# Fitting a nanobody to the surface of TusA

The target was TusA, a small sulfur carrier protein from Escherichia coli O157:H7. The site covered a strand near its N terminus, parts of the neighbouring strands and loops, and one face of a helix.

Target sequence: MTDLFSSPDHTLDALGLRCPEPVMMVRKTVRNMQPGETLLIIADDPATTRDIPGFCTFMEHELVAKETDGLPYRYLIRKGG

Starting nanobody, 122 residues: QVQLVESGGGLVQAGGSLRLSCAASGFTDIHLFIAWFRRAPGKEREFVAAIMWSLGNTFYTDSVKGRFTISRDHAKNTVSLQMNSLRPEDTAVYYCAANRTFTRNDEYWDYWGQGTRVTVSA

Computed backbone of the complex, before any changes:
């Protein structure tokens, strides 16, 4: 549980990006991934705290973990399907 | 336009050191990863080391940990790979690459340099 972020298949630098750009980059990245692969997203736009979980729900991807207590925010997602 | 230019390759004795440099230009977005991959004769290109340009997080393949150090210089727009305790199996063409995402799979990297040859003799 404590090492959920330790071995992602992909890492995306979304620092400095603001809504809607982080989710647009996440969608582009996930489109090119294989199902079951994981993506670590590093971000600092507060909108990502709503937008990345929403993207996962809408697209049926798994939000495996998130860490948003301080900057930078980290989200680990797994591609569904 | 984006360009990556490697330098610093050469011939070195086993146990020696070499410092590779990658000059990056033409990037409009600094939120990227810069990596070194290498291709040994007769082998597939493999991941060596990478650095996250913004935060400076580093990544290494297991065989180079403790021997190689990747670093960045914001003022010169360069990434360097300090290679210590070199072994004959480190002989390869070393490529600098850049991408918005980090992955160890070279197929996802969009920008590549031309490569610099490193030869480590016994």
């Amino acid at each position: 549980m404590t090492d959920l972020f330790s071995s992602p298949d992909h890492t995306l630098d979304a620092l400095g990006l603001r809504c809607p750009e982080p989710v647009m980059m996440v969608r582009k990245t996930v489109r090119n991934m294989q199902p079951g692969e994981t993506l670590l997203i590093i971000a600092d736009d507060p909108a990502t705290t709503r937008d990345i979980p929403g993207f996962c729900t809408f697209m049926e991807h798994e939000l495996v973990a998130k860490e948003t207590d301080g900057l930078p925010y980290r989200y680990l997602i797994r591609k569904g399907g | 336009q984006v360009q990556l230019v490697e330098s610093g390759g050469g011939l070195v004795q086993a146990g020696g050191s070499l410092r590779l440099s990658c000059a990056a230009s033409g990037f409009t977005d600094i939120h990227l990863f810069i990596a070194w991959f290498r291709r040994a004769p007769g082998k597939e290109r493999e991941f060596v080391a990478a650095i996250m340009w913004s935060l400076g997080n580093t990544f290494y393949t297991d065989s180079v940990k403790g021997r190689f150090t990747i670093s960045r210089d914001h003022a010169k727009n360069t990434v360097s790979l300090q290679m210590n305790s070199l072994r004959p199996e480190d002989t390869a063409v070393y490529y600098c690459a850049a991408n918005r995402t980090f992955t160890r799979n070279d197929e996802y990297w969009d920008y590549w340099g031309q490569g610099t040859r490193v030869t480590v003799s016994a």

All structures and outcomes here were computed, and none was measured in an experiment. Residues are numbered sequentially along each chain, without an antibody scheme. Each mutant was compared with the reference, meaning the best design up to that point.

## CDR loops along the target strand

The first mutant put asparagine in place of His31 in CDR1, with arginine in place of Asn105 and phenylalanine in place of Tyr108 in CDR3, and predicted binding went up. Asn31 kept the hydrogen bond to the target's Leu15 backbone and added one to target Asp13, but stopped packing against Leu15. Arg105 formed a salt bridge with target Glu37, where the shorter, neutral asparagine had found no lasting partner. Phe108 still rested against target Asn32, without the tyrosine's hydrogen bond there or its contact with target His10.

The new charge pair plausibly helped, although no substitution was isolated. All three were carried forward.

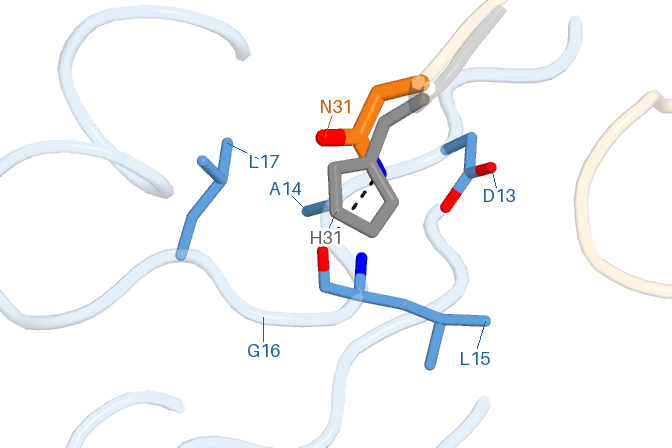
Asparagine (orange) in place of His31 (gray), with target residues Asp13 through Leu17 in blue. Throughout, dashed lines are the polar contacts of just the one model drawn; the text goes by what most predictions agree on, which may be fewer bonds.

With arginine in place of Ser54 in CDR2 and glycine in place of Phe102 in CDR3, the modelled interface became neither stronger nor weaker. Arg54 traded the serine's hydrogen bond to target Asp13 for packing and a backbone hydrogen bond at target Leu15. Gly102 preserved the main-chain hydrogen bond with target Thr11, which needed no side chain. The reference stood.

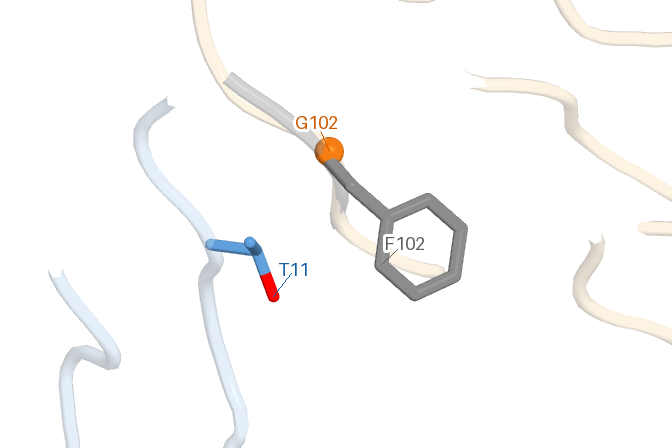
Glycine in place of Phe102, beside target Thr11.

The mutant with serine in place of Asp29 was predicted to keep about the reference's affinity. Neither side chain at this CDR1 position held a steady contact with TusA, which probably explains why removing the charge mattered little. It was not adopted.

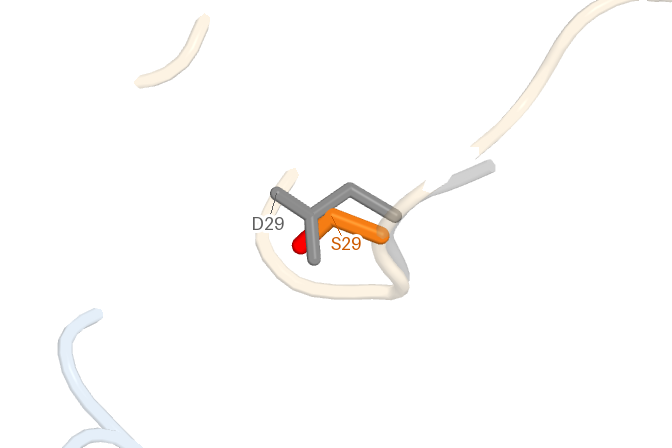
Serine in place of Asp29, with no target residue near enough to draw.

Combining arginine in place of Ser54, isoleucine in place of Asn57 and glycine in place of Phe102 had an unfavorable effect on computed binding. Arg54 lay against target Leu15 with no hydrogen bond to replace the serine's, and Ile57 lost the asparagine's faint contact with target Ile42. Binder Thr101 also stopped packing against target Leu12 and Thr29, though it gained a hydrogen bond to the latter. Only Ile57 distinguished this mutant from the second, so it seemed unhelpful in this particular combination.

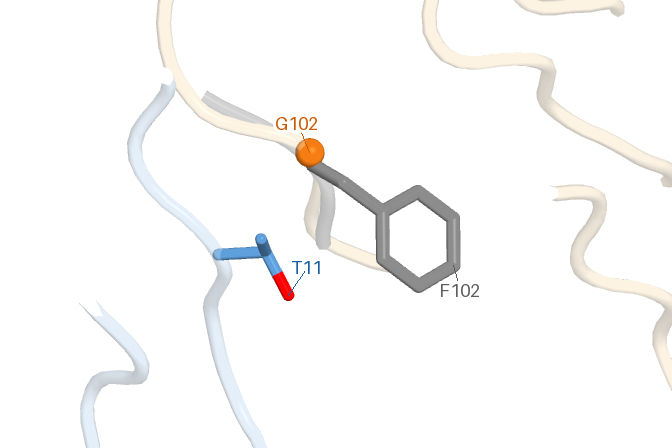
Glycine in place of Phe102 in the triple mutant, with target Thr11.

## Between the strand and the helix

Histidines in place of both Ile30 and Thr103 gave a predicted regression from the reference. Position 30 in CDR1 only grazed target Asp13 before and after. His103 in CDR3 kept the packing against target His10 and added a hydrogen bond to it. These contacts did not explain the loss, and both substitutions were dropped.

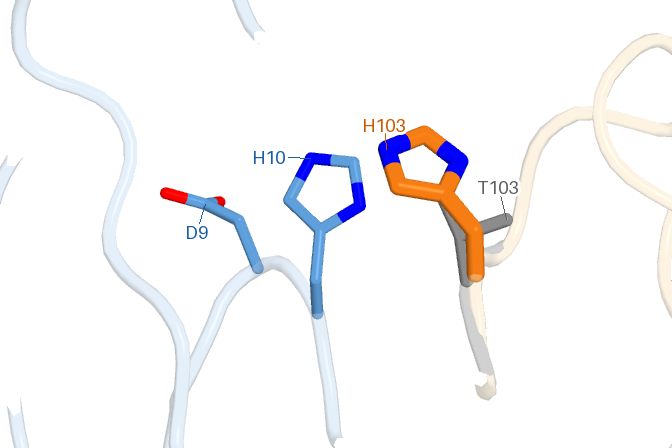
Histidine in place of Thr103, near target Asp9 and His10.

With arginine in place of Ser54 and tyrosines in place of Leu55 and Thr101, modelled engagement of the target waned. Arg54 made a salt bridge with target Asp13, Tyr55 stayed against target Leu15, and Tyr101 added a hydrogen bond to target Asn32 while retaining the threonine's packing. However, binder Phe33 lost its contact with Asp13, as in every Arg54 mutant, including the neutral one. Three larger side chains may have been awkward to fit together, and none was kept.

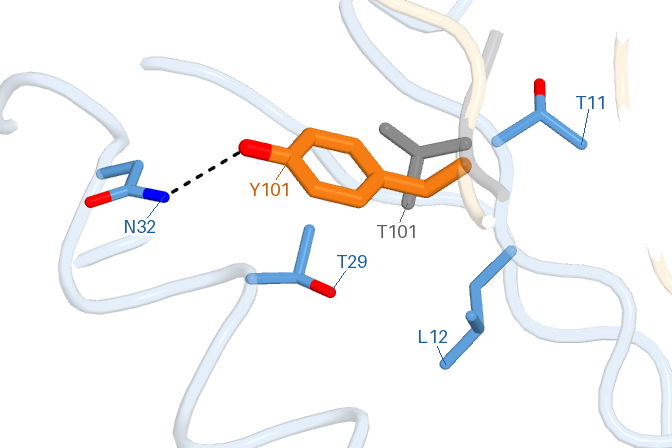
Tyrosine in place of Thr101, among target Thr11, Leu12, Thr29 and Asn32.

When isoleucine was put in place of Asn57 and serine in place of Thr103, predicted binding rose. Ile57 again had no lasting partner, while Ser103 kept the packing against target His10 and added a hydrogen bond. Nearby, binder Phe108 gained contacts with target His10 and Met33, and binder Thr101 left target Leu12 and hydrogen-bonded to target Thr29.

His103 had also bonded to His10, so that bond alone was an unlikely explanation. Perhaps the smaller serine let CDR3 settle better, but its effect was not separated from that of Ile57. Both entered the reference.

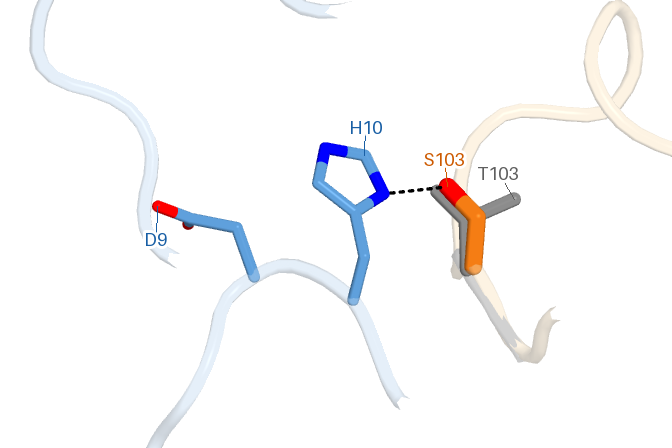
Serine in place of Thr103, near target Asp9 and His10.

The mutant with valine in place of Thr101 and glycine in place of Phe102 was predicted to lose affinity. Valine resembles threonine in shape but lacks the hydroxyl, so it touched target Thr29 without the hydrogen bond. Gly102 retained the main-chain bond to target Thr11 but gave up the phenylalanine's packing there. Either loss could have contributed, and the reference stayed as it was.

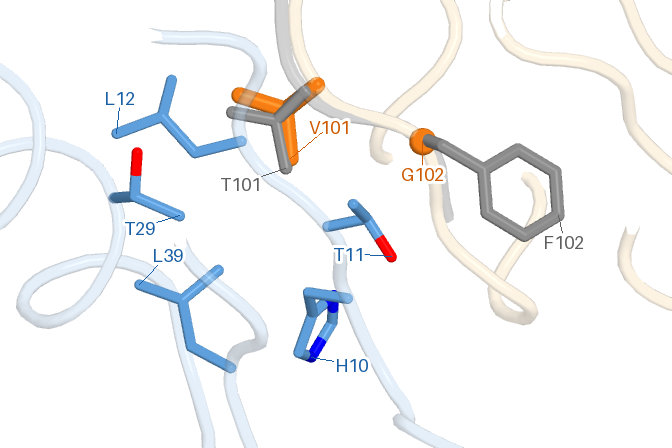
Valine in place of Thr101 and glycine in place of Phe102, with target His10, Thr11, Leu12, Thr29 and Leu39.

## Around target Asp13

Restoring histidine in place of Asn31 had a slightly favorable effect on computed binding. The ring gave up the hydrogen bond to target Asp13, but packed against both Asp13 and Leu15 and kept the bond to the Leu15 backbone. Binder Arg100 also gained hydrogen bonds to the Asp13 backbone and contact with target Leu17. His31 was carried forward, and the result suggested that the first mutant had owed its gain to CDR3.

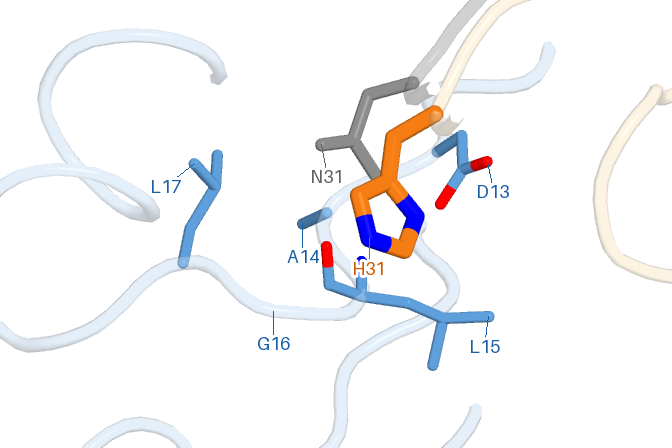
Histidine in place of Asn31, beside target Asp13 through Leu17.

Tyrosine in place of Leu32, together with proline in place of Arg100, was a slight predicted improvement on the reference. Position 32 in CDR1 remained at the fringe of target Asp13. Pro100 in CDR3 kept the main-chain bond with Asp13 and the packing against target Met25, while shedding the arginine's other contacts. Proline may have helped by restricting the loop's shape, though the pair was not separated. Both were kept.

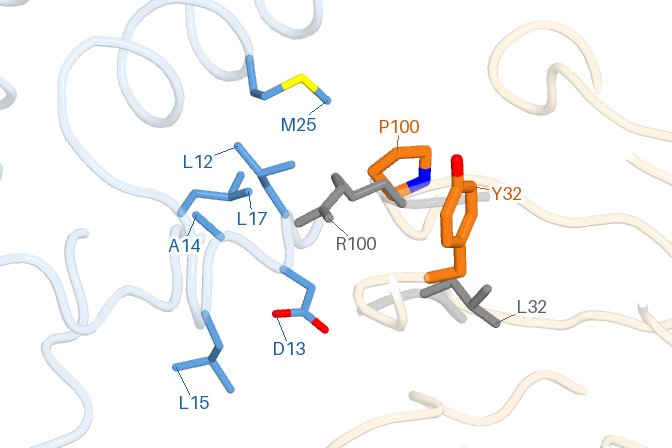
Proline in place of Arg100 and tyrosine in place of Leu32, with target Leu12 through Leu15, Leu17 and Met25.

With histidines in place of Met52 in CDR2 and Ser103 in CDR3, predicted engagement fell sharply. Met52 had lain against target Asp13 and Ile42, and Ser103 had bonded to target His10. The mutant could not be placed reliably on TusA, so there were no new contacts to interpret, and it was discarded.

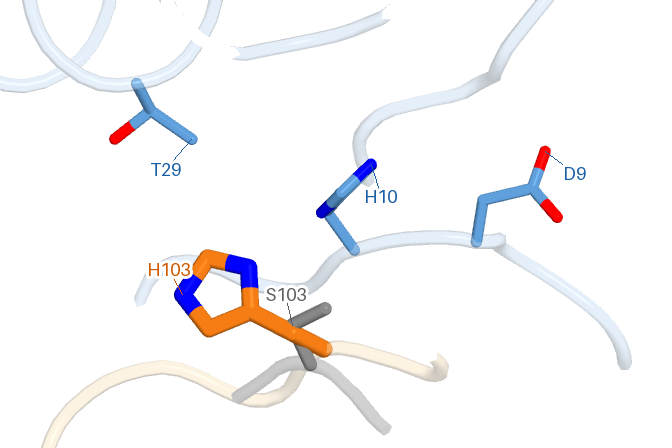
Histidine in place of Ser103, with target Asp9, His10 and Thr29.

When histidine in place of Met52 was applied alone, predicted binding again dropped steeply. His52 hydrogen-bonded to target Asp13 but lost the methionine's packing against Asp13 and Ile42. Its binder neighbours suffered too: Phe33 and Ser54 lost their contacts with Asp13, and Leu55 came away from target Leu15. A flexible, nonpolar chain apparently fitted here in a way that a rigid, polar ring could not. This substitution alone could have accounted for the preceding loss, and Met52 stayed.

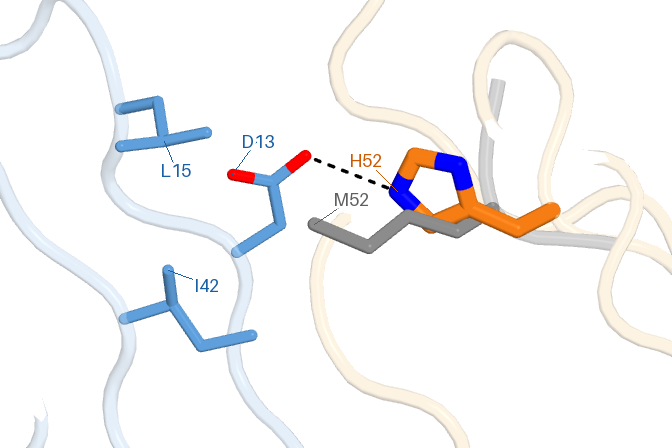
Histidine in place of Met52, near target Asp13, Leu15 and Ile42.

## The target's Leu17 loop and the helix

With arginines in place of His31 and Pro100, the modelled interface became weaker. Arg31 kept the histidine's packing against target Asp13 and Leu17, and reached target Ala14 and the Leu15 backbone. Arg100 touched target Leu12 as well as Met25, but lacked the proline's main-chain bond with Asp13. Binder Phe108 also lost target Met33. Those losses may have outweighed the added contacts, and neither arginine was retained.

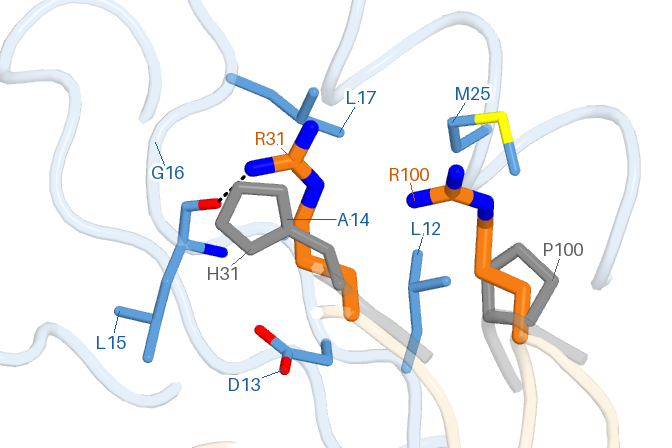
Arginines in place of His31 and Pro100, with target Leu12 through Leu17 and Met25.

The mutant with histidine in place of Phe108 was predicted to lose a great deal of affinity. His108 still touched target His10 and Asn32, and even gained a hydrogen bond to the Asn32 backbone, but it no longer reached target Met33. This spot seemed to prefer a larger, more hydrophobic ring to an extra polar contact, so Phe108 remained.

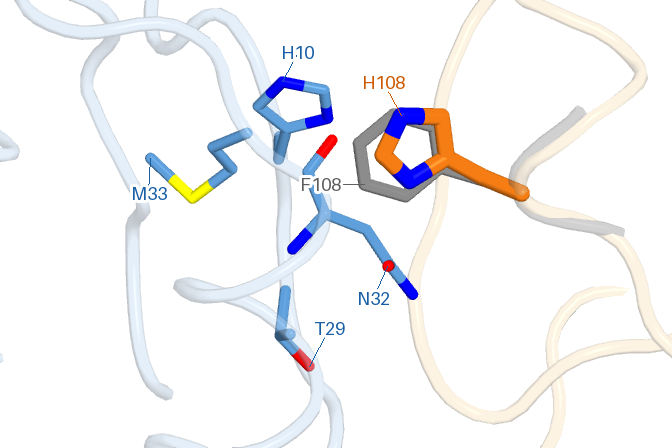
Histidine in place of Phe108, among target His10, Thr29, Asn32 and Met33.

With asparagine in place of His31 and arginine in place of Pro100, computed engagement persisted essentially unchanged. Asn31 exchanged packing against target Leu17 for hydrogen bonds to target Asp13 and the Leu15 backbone. This time Arg100 preserved both of the proline's contacts. Only position 31 differed from the double-arginine mutant, which pointed to Arg31 as the liability in that pair. The reference was retained.

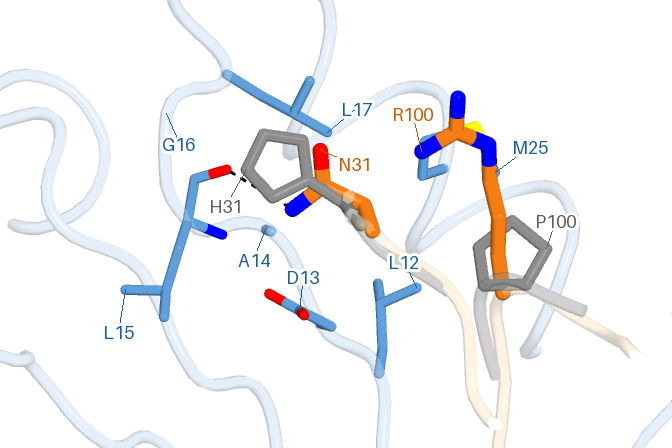
Asparagine in place of His31 and arginine in place of Pro100, with target Leu12 through Leu17 and Met25.

## The interface as a whole

The best design was the tenth mutant, which differed from the start by Tyr32, Ile57, Pro100, Ser103, Arg105 and Phe108. It was predicted to bind far better than the starting nanobody, with a confidently modelled interface.

Final sequence: QVQLVESGGGLVQAGGSLRLSCAASGFTDIHYFIAWFRRAPGKEREFVAAIMWSLGITFYTDSVKGRFTISRDHAKNTVSLQMNSLRPEDTAVYYCAANPTFSRRDEFWDYWGQGTRVTVSA

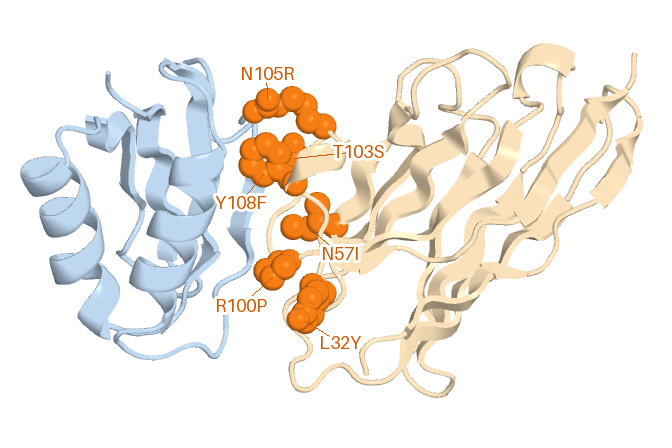
The final complex, with the target pale blue, the binder pale orange and the side chains that differ from the start as orange spheres.

The predictions favor a binder that surrounds target Asp13 with Phe33, a flexible, nonpolar Met52 and a small hydrogen-bonding Ser54, while Leu55 covers target Leu15. Binder position 31 suits histidine, with asparagine close behind. In CDR3, the main chain at positions 100 and 102 pairs with target Asp13 and Thr11, and small hydroxyl side chains at 101 and 103 meet target Thr29 and His10. The favored design also sets hydrophobic Phe108 against target His10, Asn32 and Met33, and makes salt bridges from Arg105 to target Glu37 and from Asp110 to target Lys28.

The clearest thing to avoid is histidine at binder position 52 or 108, where trading packing for a hydrogen bond was predicted to be very costly. Arginine at 31, and tyrosine or valine at 101, also look unfavorable, although they were seen only alongside other substitutions.